The target is a bacterial DUF1788 domain-containing protein.

Target sequence: MSDSLSERLAEVLPRITSEAFLSSQGIGNEIACYIFDYPASKELRVREHIEVLLENFSRYHKDKSVLHLDLLDVVVTYLKKRGLFDKTLKMESTKGGAAVLRALKGPLSAEKLRDFIATEYEPTNYDLLLLSGVGSVWPMLRAHSLLNCLHTVVEKTPLVMFYPGSFDGTTLRLFGRITTASRPGTKHYYRAFILVPRGNQP

Starting nanobody sequence: DVQLVESGGGVVQPGGSLRLSCVASGYSVSRYVTGWYRQAPGKEREKVAHITIRGRIEYADSAKGRFTISRDESKNTVYLQMNSLRPEDTAAYYCRARDGLYNKDYWGQGTLVTVSS

This is the structural model for those sequences.
Amino acid sequence: MSDSLSERLAEVLPRITSEAFLSSQGIGNEIACYIFDYPASKELRVREHIEVLLENFSRYHKDKSVLHLDLLDVVVTYLKKRGLFDKTLKMESTKGGAAVLRALKGPLSAEKLRDFIATEYEPTNYDLLLLSGVGSVWPMLRAHSLLNCLHTVVEKTPLVMFYPGSFDGTTLRLFGRITTASRPGTKHYYRAFILVPRGNQP
Amino acid sequence: DVQLVESGGGVVQPGGSLRLSCVASGYSVSRYVTGWYRQAPGKEREKVAHITIRGRIEYADSAKGRFTISRDESKNTVYLQMNSLRPEDTAAYYCRARDGLYNKDYWGQGTLVTVSS
């Protein structure tokens, strides 16, 4: 009977459209990242809801500027503009995904992608950033690494990340299992918050 | 269909002024981030200024103190007032509107500004 994901999804729009949320700012040199975690098996349901969010902003919150970045779309756009996209497709078909990952390690560094996002999308122009597609780009791009770079190009804009995994307020676990590649004691340039708490659900 | 039409370019001596206009159709100028970019011969296109949906304005360092961007919603127009023009301001100037929800860019055809002594 209970559908806690659907109830949590319904709370996203009222939270991210409130003036209190949109006027909130990061502290110091950190960005505020609001995590909406969900079971990876529910990816399609979450994608459908993101489209509903975009339509609602387009129709009913026209005075709010929103940037939506699907990370897979960002990566594809980046590779196309660098002339690497067709080469990547050919390499995947002839040498497989491991070869692609090795070849893209340098071109898809978090720092290079941050710089591309700054130039291509200009995130400081917006009141709100929505990030999606985290699972679709793993392991080519790790969301934690990107978030840690983004402070220099996002400044104080609140950021909402749709995350296929779990976030307990401290640790991100991609797909519920994979701890992001973080180093204990390393300074982070973002703080993560739970956007919509899970009730008493595991 | 979103369309942007620039006007106001021309030839001016150093120290002179020009006012560029970007008239929009197919959308309200207050609903997209709208701004001015320029491209000098042989160089990459660069941002000059923009105005966000909520009216926040940003300038490139090269434009600060000399250029003013403004928006007139009743005429669906964004302006760039350029004062104290220098030869290095010579470029084609383009209007850009950006939809961040769906990541669409709209560009005008450009208007040429020439600053020559």
């Amino acid at each position: 009977m209970s559908d806690s994901l659907s109830e949590r999804l319904a709370e996203v729009l009222p939270r991210i459209t409130s003036e209190a949320f949109l006027s909130s700012q990061g502290i110091g040199n950190e960005i505020a990242c609001y995590i909406f975690d969900y079971p990876a098996s529910k990816e399609l349901r979450v994608r459908e809801h993101i489209e509903v969010l975009l339509e609602n902003f387009s129709r009913y919150h026209k005075d709010k500027s929103v940037l939506h970045l699907d990370l897979l779309d960002v990566v594809v756009t980046y590779l196309k503009k660098r002339g690497l996209f067709d080469k990547t497709l050919k390499m995947e078909s002839t040498k497989g995904g491991a070869a692609v990952l090795r070849a893209l390690k340098g071109p898809l560094s978090a720092e290079k992608l941050r710089d591309f996002i700054a130039t291509e999308y200009e995130p400081t122009n917006y009141d709100l950033l929505l990030l999606s597609g985290v699972g679709s780009v793993w392991p080519m791009l790790r969301a934690h690494s990107l978030l840690n770079c983004l402070h220099t190009v996002v400044e104080k804009t609140p950021l909402v990340m749709f995350y296929p995994g779990s976030f307990d307020g401290t640790t991100l676990r991609l797909f519920g299992r994979i701890t992001t590649a973080s180093r204990p004691g390393t300074k982070h340039y973002y703080r993560a918050f739970i956007l919509v708490p899970r009730g008493n659900q595991p | 269909d979103v369309q942007l039409v620039e006007s106001g370019g021309g030839v001016v001596q150093p120290g002179g002024s020009l006012r560029l206009s970007c008239v929009a159709s197919g959308y309200s100028v207050s609903r997209y981030v709208t701004g001015w970019y320029r491209q000098a011969p042989g160089k990459e296109r660069e941002k000059v200024a923009h105005i966000t949906i909520r009216g926040r304005i940003e300038y490139a360092d090269s434009a600060k103190g000399r250029f003013t961007i403004s928006r007139d919603e009743s005429k669906n127009t964004v302006y760039l007032q350029m004062n104290s023009l220098r030869p290095e301001d010579t470029a084609a100037y383009y209007c850009r509107a950006r939809d961040g929800l769906y990541n669409k860019d709209y560009w005008g055809q450009g208007t040429l500004v020439t600053v020559s002594s």

All structures here are computed rather than measured, as is every verdict on whether a mutation helps, harms or leaves binding alone.

## Variant 1: S28T/R98H/L101A

The nanobody with S28T/R98H/L101A is predicted to bind much worse than the starting design. Originally, L101 in its CDR3 loop nestles against target L54, F57, S58 and V66, while R98 rests on target Y121 and hydrogen-bonds to Y126. S28, in CDR1, makes no steady contact. The variant cannot be placed reliably on the target, and no single mutation can be blamed.

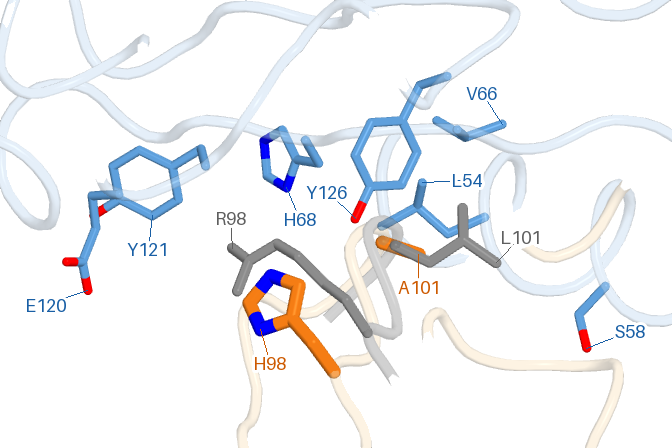
L101A and R98H near target L54, V66, Y121 and Y126, with old side chains in gray, new ones in orange and target residues in blue. Each close-up shows one of several predicted models, with close polar atoms joined by dashes; the text follows the consensus of the predictions, so the two can differ.

## Variant 2: R54E/G100H/N103I

R54E/G100H/N103I is predicted to weaken binding sharply. In the starting design, R54 in CDR2 forms salt bridges with target E19 and D127, and CDR3's G100 and N103 hydrogen-bond to the backbone of target H68. No convincing complex emerges for the variant. A glutamate facing those acidic residues is plausibly repelled, though the CDR3 mutations may matter as much.

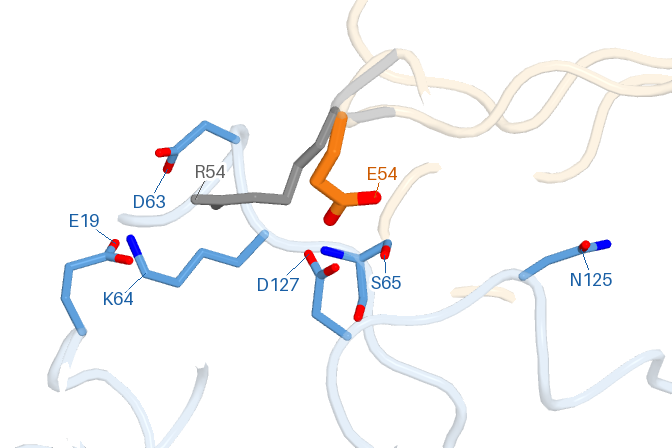
R54E laid onto the earlier design's pose, near target E19, D63, K64 and D127.

## Variant 3: Y102N

With Y102N alone, the modelled interaction gets much weaker. The CDR3 tyrosine lies against L54 on a target helix, whereas the smaller, polar asparagine finds no lasting partner. That lost contact may not be the whole explanation, since the mutation could also change the loop's preferred shape.

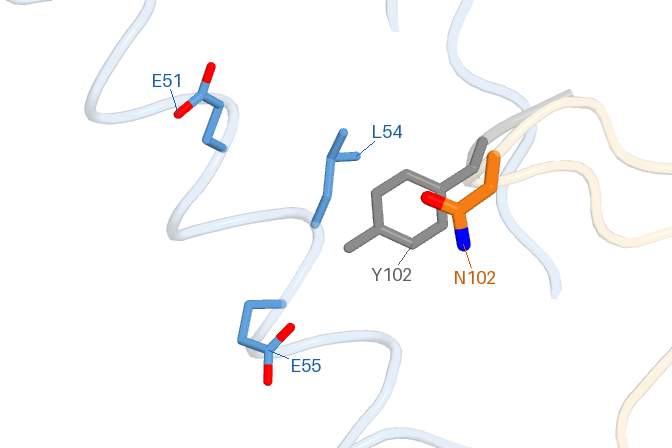
Y102N beside target E51, L54 and E55.

## Variant 4: V33Y/R54G/G100N/N103F

The combination V33Y/R54G/G100N/N103F is predicted to bind worse. The nanobody shifts, and its CDR1 residue 33 moves from target Y126 to N125. G54 replaces the arginine's salt bridges with a backbone hydrogen bond to target D127. N100 leans on target S65 and Y126 instead of bonding to H68, and F103 only grazes Y126. New CDR2 hydrogen bonds to target T124 and D127 apparently cannot make up for the losses.

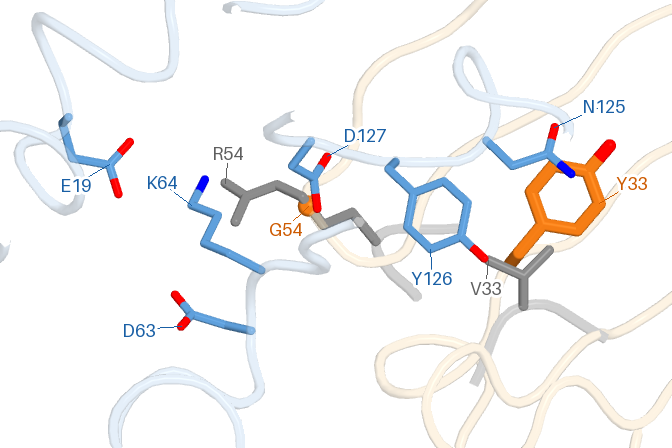
R54G and V33Y with target E19, N125, Y126 and D127.

## Variant 5: G100L

On its own, G100L is predicted to impair binding severely. The glycine pairs backbone to backbone with H68 on a target strand, but with leucine there, no dependable binding mode appears. Glycine has no side chain and adopts backbone angles that other residues resist, so this close approach probably needs its small size or its flexibility.

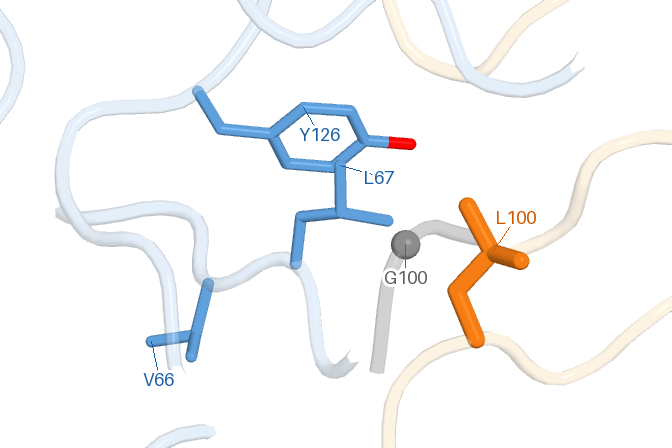
G100L next to target V66, L67 and Y126.

## Variant 6: T52V/R54K/R98H/D105V

T52V/R54K/R98H/D105V is predicted to improve binding, and all four mutations carry forward as the best design so far. In CDR2, V52 sits against target N125 as threonine did, and K54 keeps the salt bridge to target D127 while giving up E19. In CDR3, H98 preserves the contact with target Y121 and the hydrogen bond to Y126, and now also rests against Y126. V105 brushes target E120, where aspartate had no steady contact.

Closer ring packing and less negative charge near an acidic patch could both help, even though binder N103 loses its bond to target H68. The individual contributions cannot be separated.

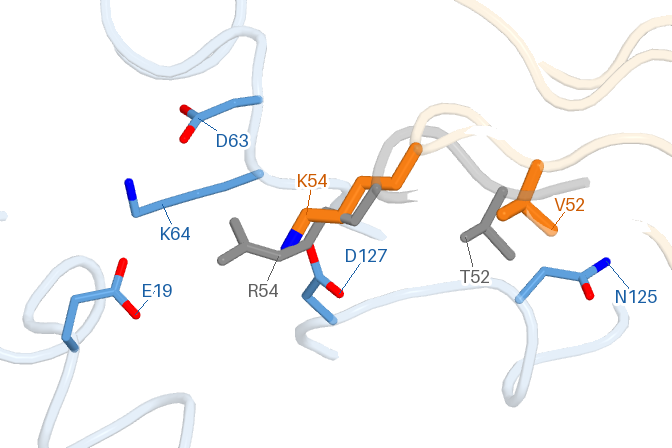
R54K and T52V near target E19, D63, N125 and D127.

## Variant 7: I53Y

Adding I53Y to the new best design so far is predicted to weaken binding. The CDR2 isoleucine touches target S65, and tyrosine keeps that contact while also reaching target K64. The contacts do not explain the decline, although the larger ring may fit awkwardly beside the strand.

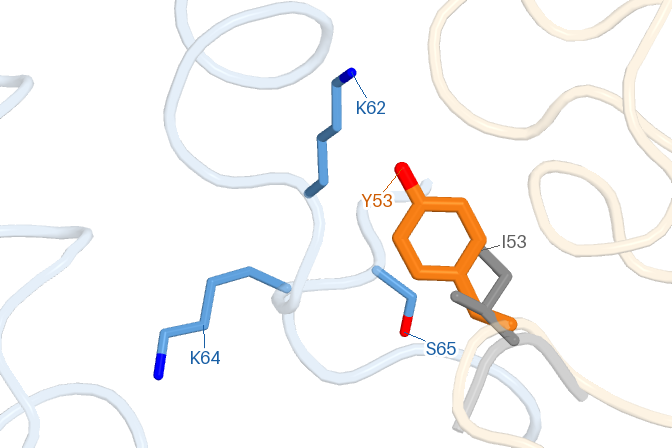
I53Y alongside target K62, K64 and S65.

## Variant 8: R31N/V52L/L101E/N103S

The modelled interaction gets far weaker with R31N/V52L/L101E/N103S. In the best design so far, R31 hydrogen-bonds to target S58, V52 meets target N125 and N103 meets target Y121. The variant has no trustworthy placement. L101E is a reasonable suspect among the four, because it would push a charge into the greasy patch formed by target L54, F57 and V66.

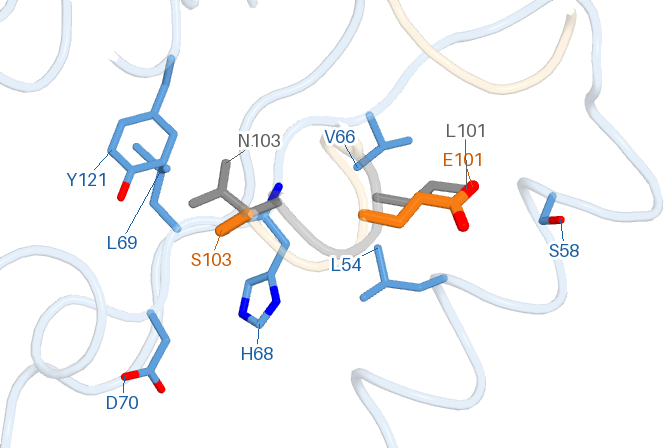
L101E and N103S with target L54, V66, H68 and Y121.

## Variant 9: R96K/G100Q/Y102W/N103G

R96K/G100Q/Y102W/N103G, all in CDR3, is predicted to impair binding greatly. Beforehand, R96 and G100 hydrogen-bond to the target backbone at E120 and H68 respectively, while Y102 and N103 lie against target L54 and Y121. Afterwards, the complex is too uncertain to read. Given variant 5, replacing the glycine might be enough to account for this.

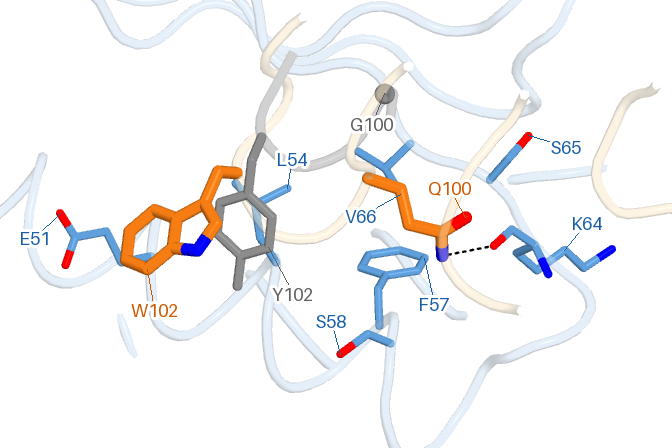
G100Q and Y102W near target L54, F57, S65 and V66.

## Variant 10: Y32L

The single CDR1 mutation Y32L is predicted to strengthen binding and joins the best design so far. Neither tyrosine nor leucine makes steady contact with the target. The gains appear in CDR2, where K54 now hydrogen-bonds to the backbone of target D63, and R56 to target N125. The effect seems indirect, perhaps a change in how the loops settle together.

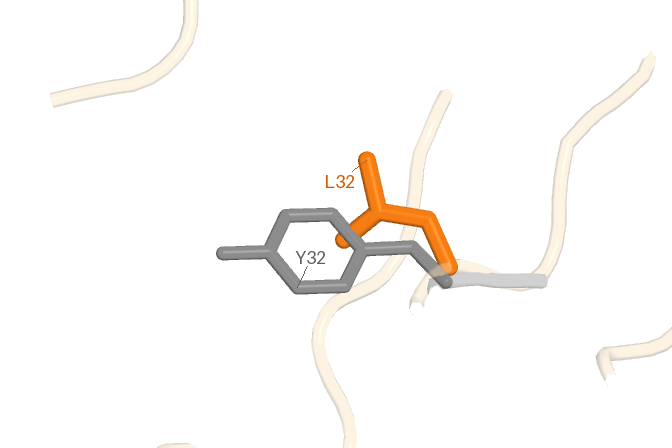
Y32L, with no target residue close enough to be drawn.

## Variant 11: R96N/L101W/Y102W

With R96N/L101W/Y102W, the nanobody is predicted to bind much worse. W101 retains the leucine's contacts and adds target S65, while W102 spreads over target L54, E55 and S58 and hydrogen-bonds to E51. The shorter N96, however, loses the bond to the backbone of target E120. That loss, or the strain of fitting adjacent tryptophans, may outweigh the extra contact.

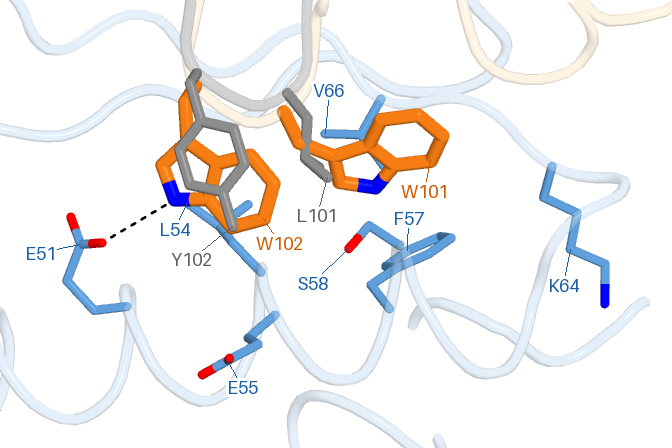
L101W and Y102W with target E51, L54, E55, F57 and S58.

## Variant 12: Y27R/R56K/N103A

Y27R/R56K/N103A is predicted to weaken binding substantially. In CDR1, R27 loses the tyrosine's light touch on target S58. In CDR2, K56 fails to reproduce the arginine's hydrogen bonds to target T124 and N125, possibly because lysine lacks its broad, branched head. A103 only skims target H68, L69 and Y121, whereas asparagine sat against Y121. Any of these losses could contribute.

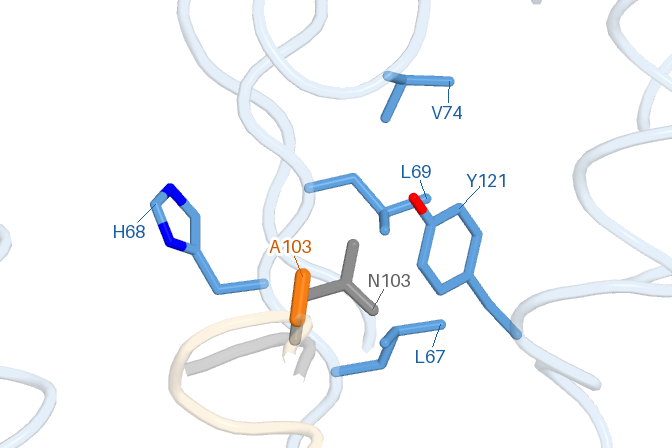
N103A among target L67, H68, L69 and Y121.

## Variant 13: K54L/G100N/L101I/Y102P

K54L/G100N/L101I/Y102P makes the modelled interaction far weaker. No credible bound arrangement is found, so the reasons are inferred. Leucine cannot replace binder K54's salt bridge to target D127 or its side-chain hydrogen bonding. Losing glycine and adding proline would also constrain the CDR3 stretch that pairs with the backbone of target V66 and H68.

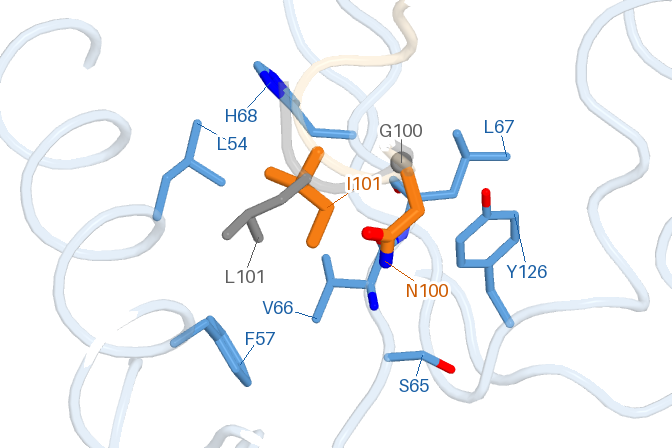
L101I and G100N laid onto the earlier design's pose, near target L54, F57, V66 and H68.

## Variant 14: R31L/G100L/L101V/Y102W

The R31L/G100L/L101V/Y102W variant is predicted to bind far worse. Its position on the target is unresolved. Leucine cannot supply R31's hydrogen bond to the backbone of target S58, and both CDR3 residues touching target L54 change shape. G100L, already damaging alone in the starting design, is a likely contributor.

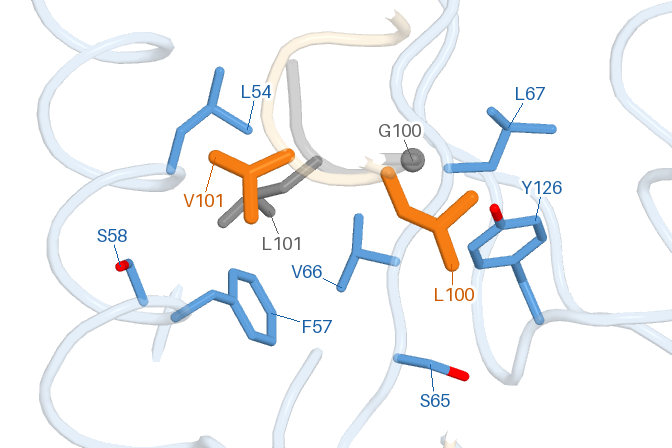
L101V and G100L laid onto the earlier design's pose, beside target L54, F57, V66 and Y126.

## Variant 15: Y27G/L101A/Y102R

Y27G/L101A/Y102R is predicted to improve binding, and all three mutations are kept. A101 retains the contact with target L54 and the backbone bond to V66 but gives up the leucine's other packing. Neither G27 nor R102 has a steady partner. Binder R31 moves its hydrogen bond from the backbone of target S58 to that of K62 and escapes that lysine's positive charge, while binder K54 loses its bond to target D63.

Relieved repulsion may help, as may placing R102 near acidic target E51 and E55, but the contacts offer no clear explanation. L101A and R98H both appeared in variant 1, so their effects seem to depend on the accompanying residues, unless S28T caused that decline.

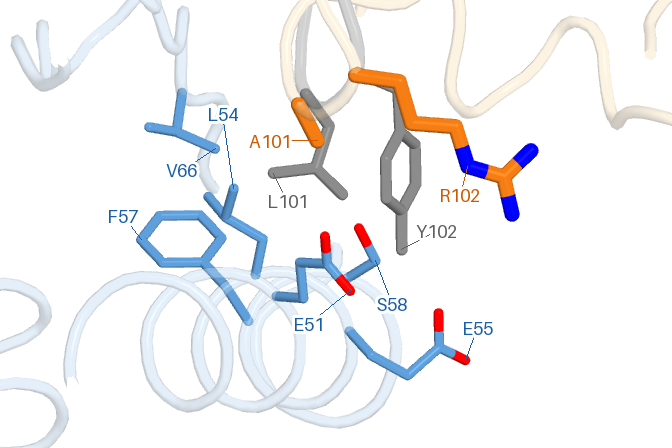
L101A and Y102R near target E51, L54, E55 and V66.

## The resulting design

The best design overall is variant 15, which carries Y27G/Y32L/T52V/R54K/R98H/L101A/Y102R/D105V and is predicted to bind much better than the starting nanobody.

Final sequence: DVQLVESGGGVVQPGGSLRLSCVASGGSVSRLVTGWYRQAPGKEREKVAHIVIKGRIEYADSAKGRFTISRDESKNTVYLQMNSLRPEDTAAYYCRAHDGARNKVYWGQGTLVTVSS

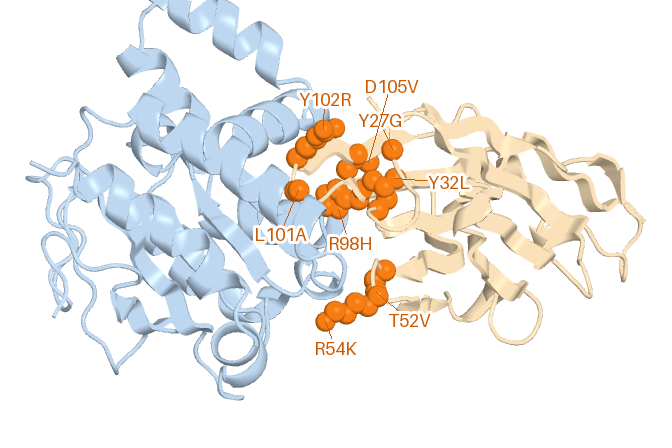
The whole final complex, with the target in pale blue, the binder in pale orange and side chains that differ from the start as orange spheres.

## What this target wants

The predictions favor a CDR3 whose backbone pairs with the target strand at V66 and H68. That calls for glycine at binder position 100 and a nonpolar residue at 101, where alanine can suffice. Nearby, binder H98, N103 and V105 gather around target Y121, with H98 also bonding to Y126 and R96 to the backbone of E120.

In CDR2, they favor a positive charge at 54 facing target D127, modest nonpolar side chains at 52 and 53, and hydrogen bonds from H50 and R56 to target N125. In CDR1, R31 engages the target backbone at K62 and K64, and leucine at 32 helps without direct contact.

The predictions argue against replacing binder G100, or introducing tyrosine at 53 or asparagine at 102. Less certainly, because the mutations came in groups, they disfavor removing the positive charge at 54, replacing R56 or R96, and putting a charged or very bulky residue at 101. Extra contact alone does not ensure better predicted binding.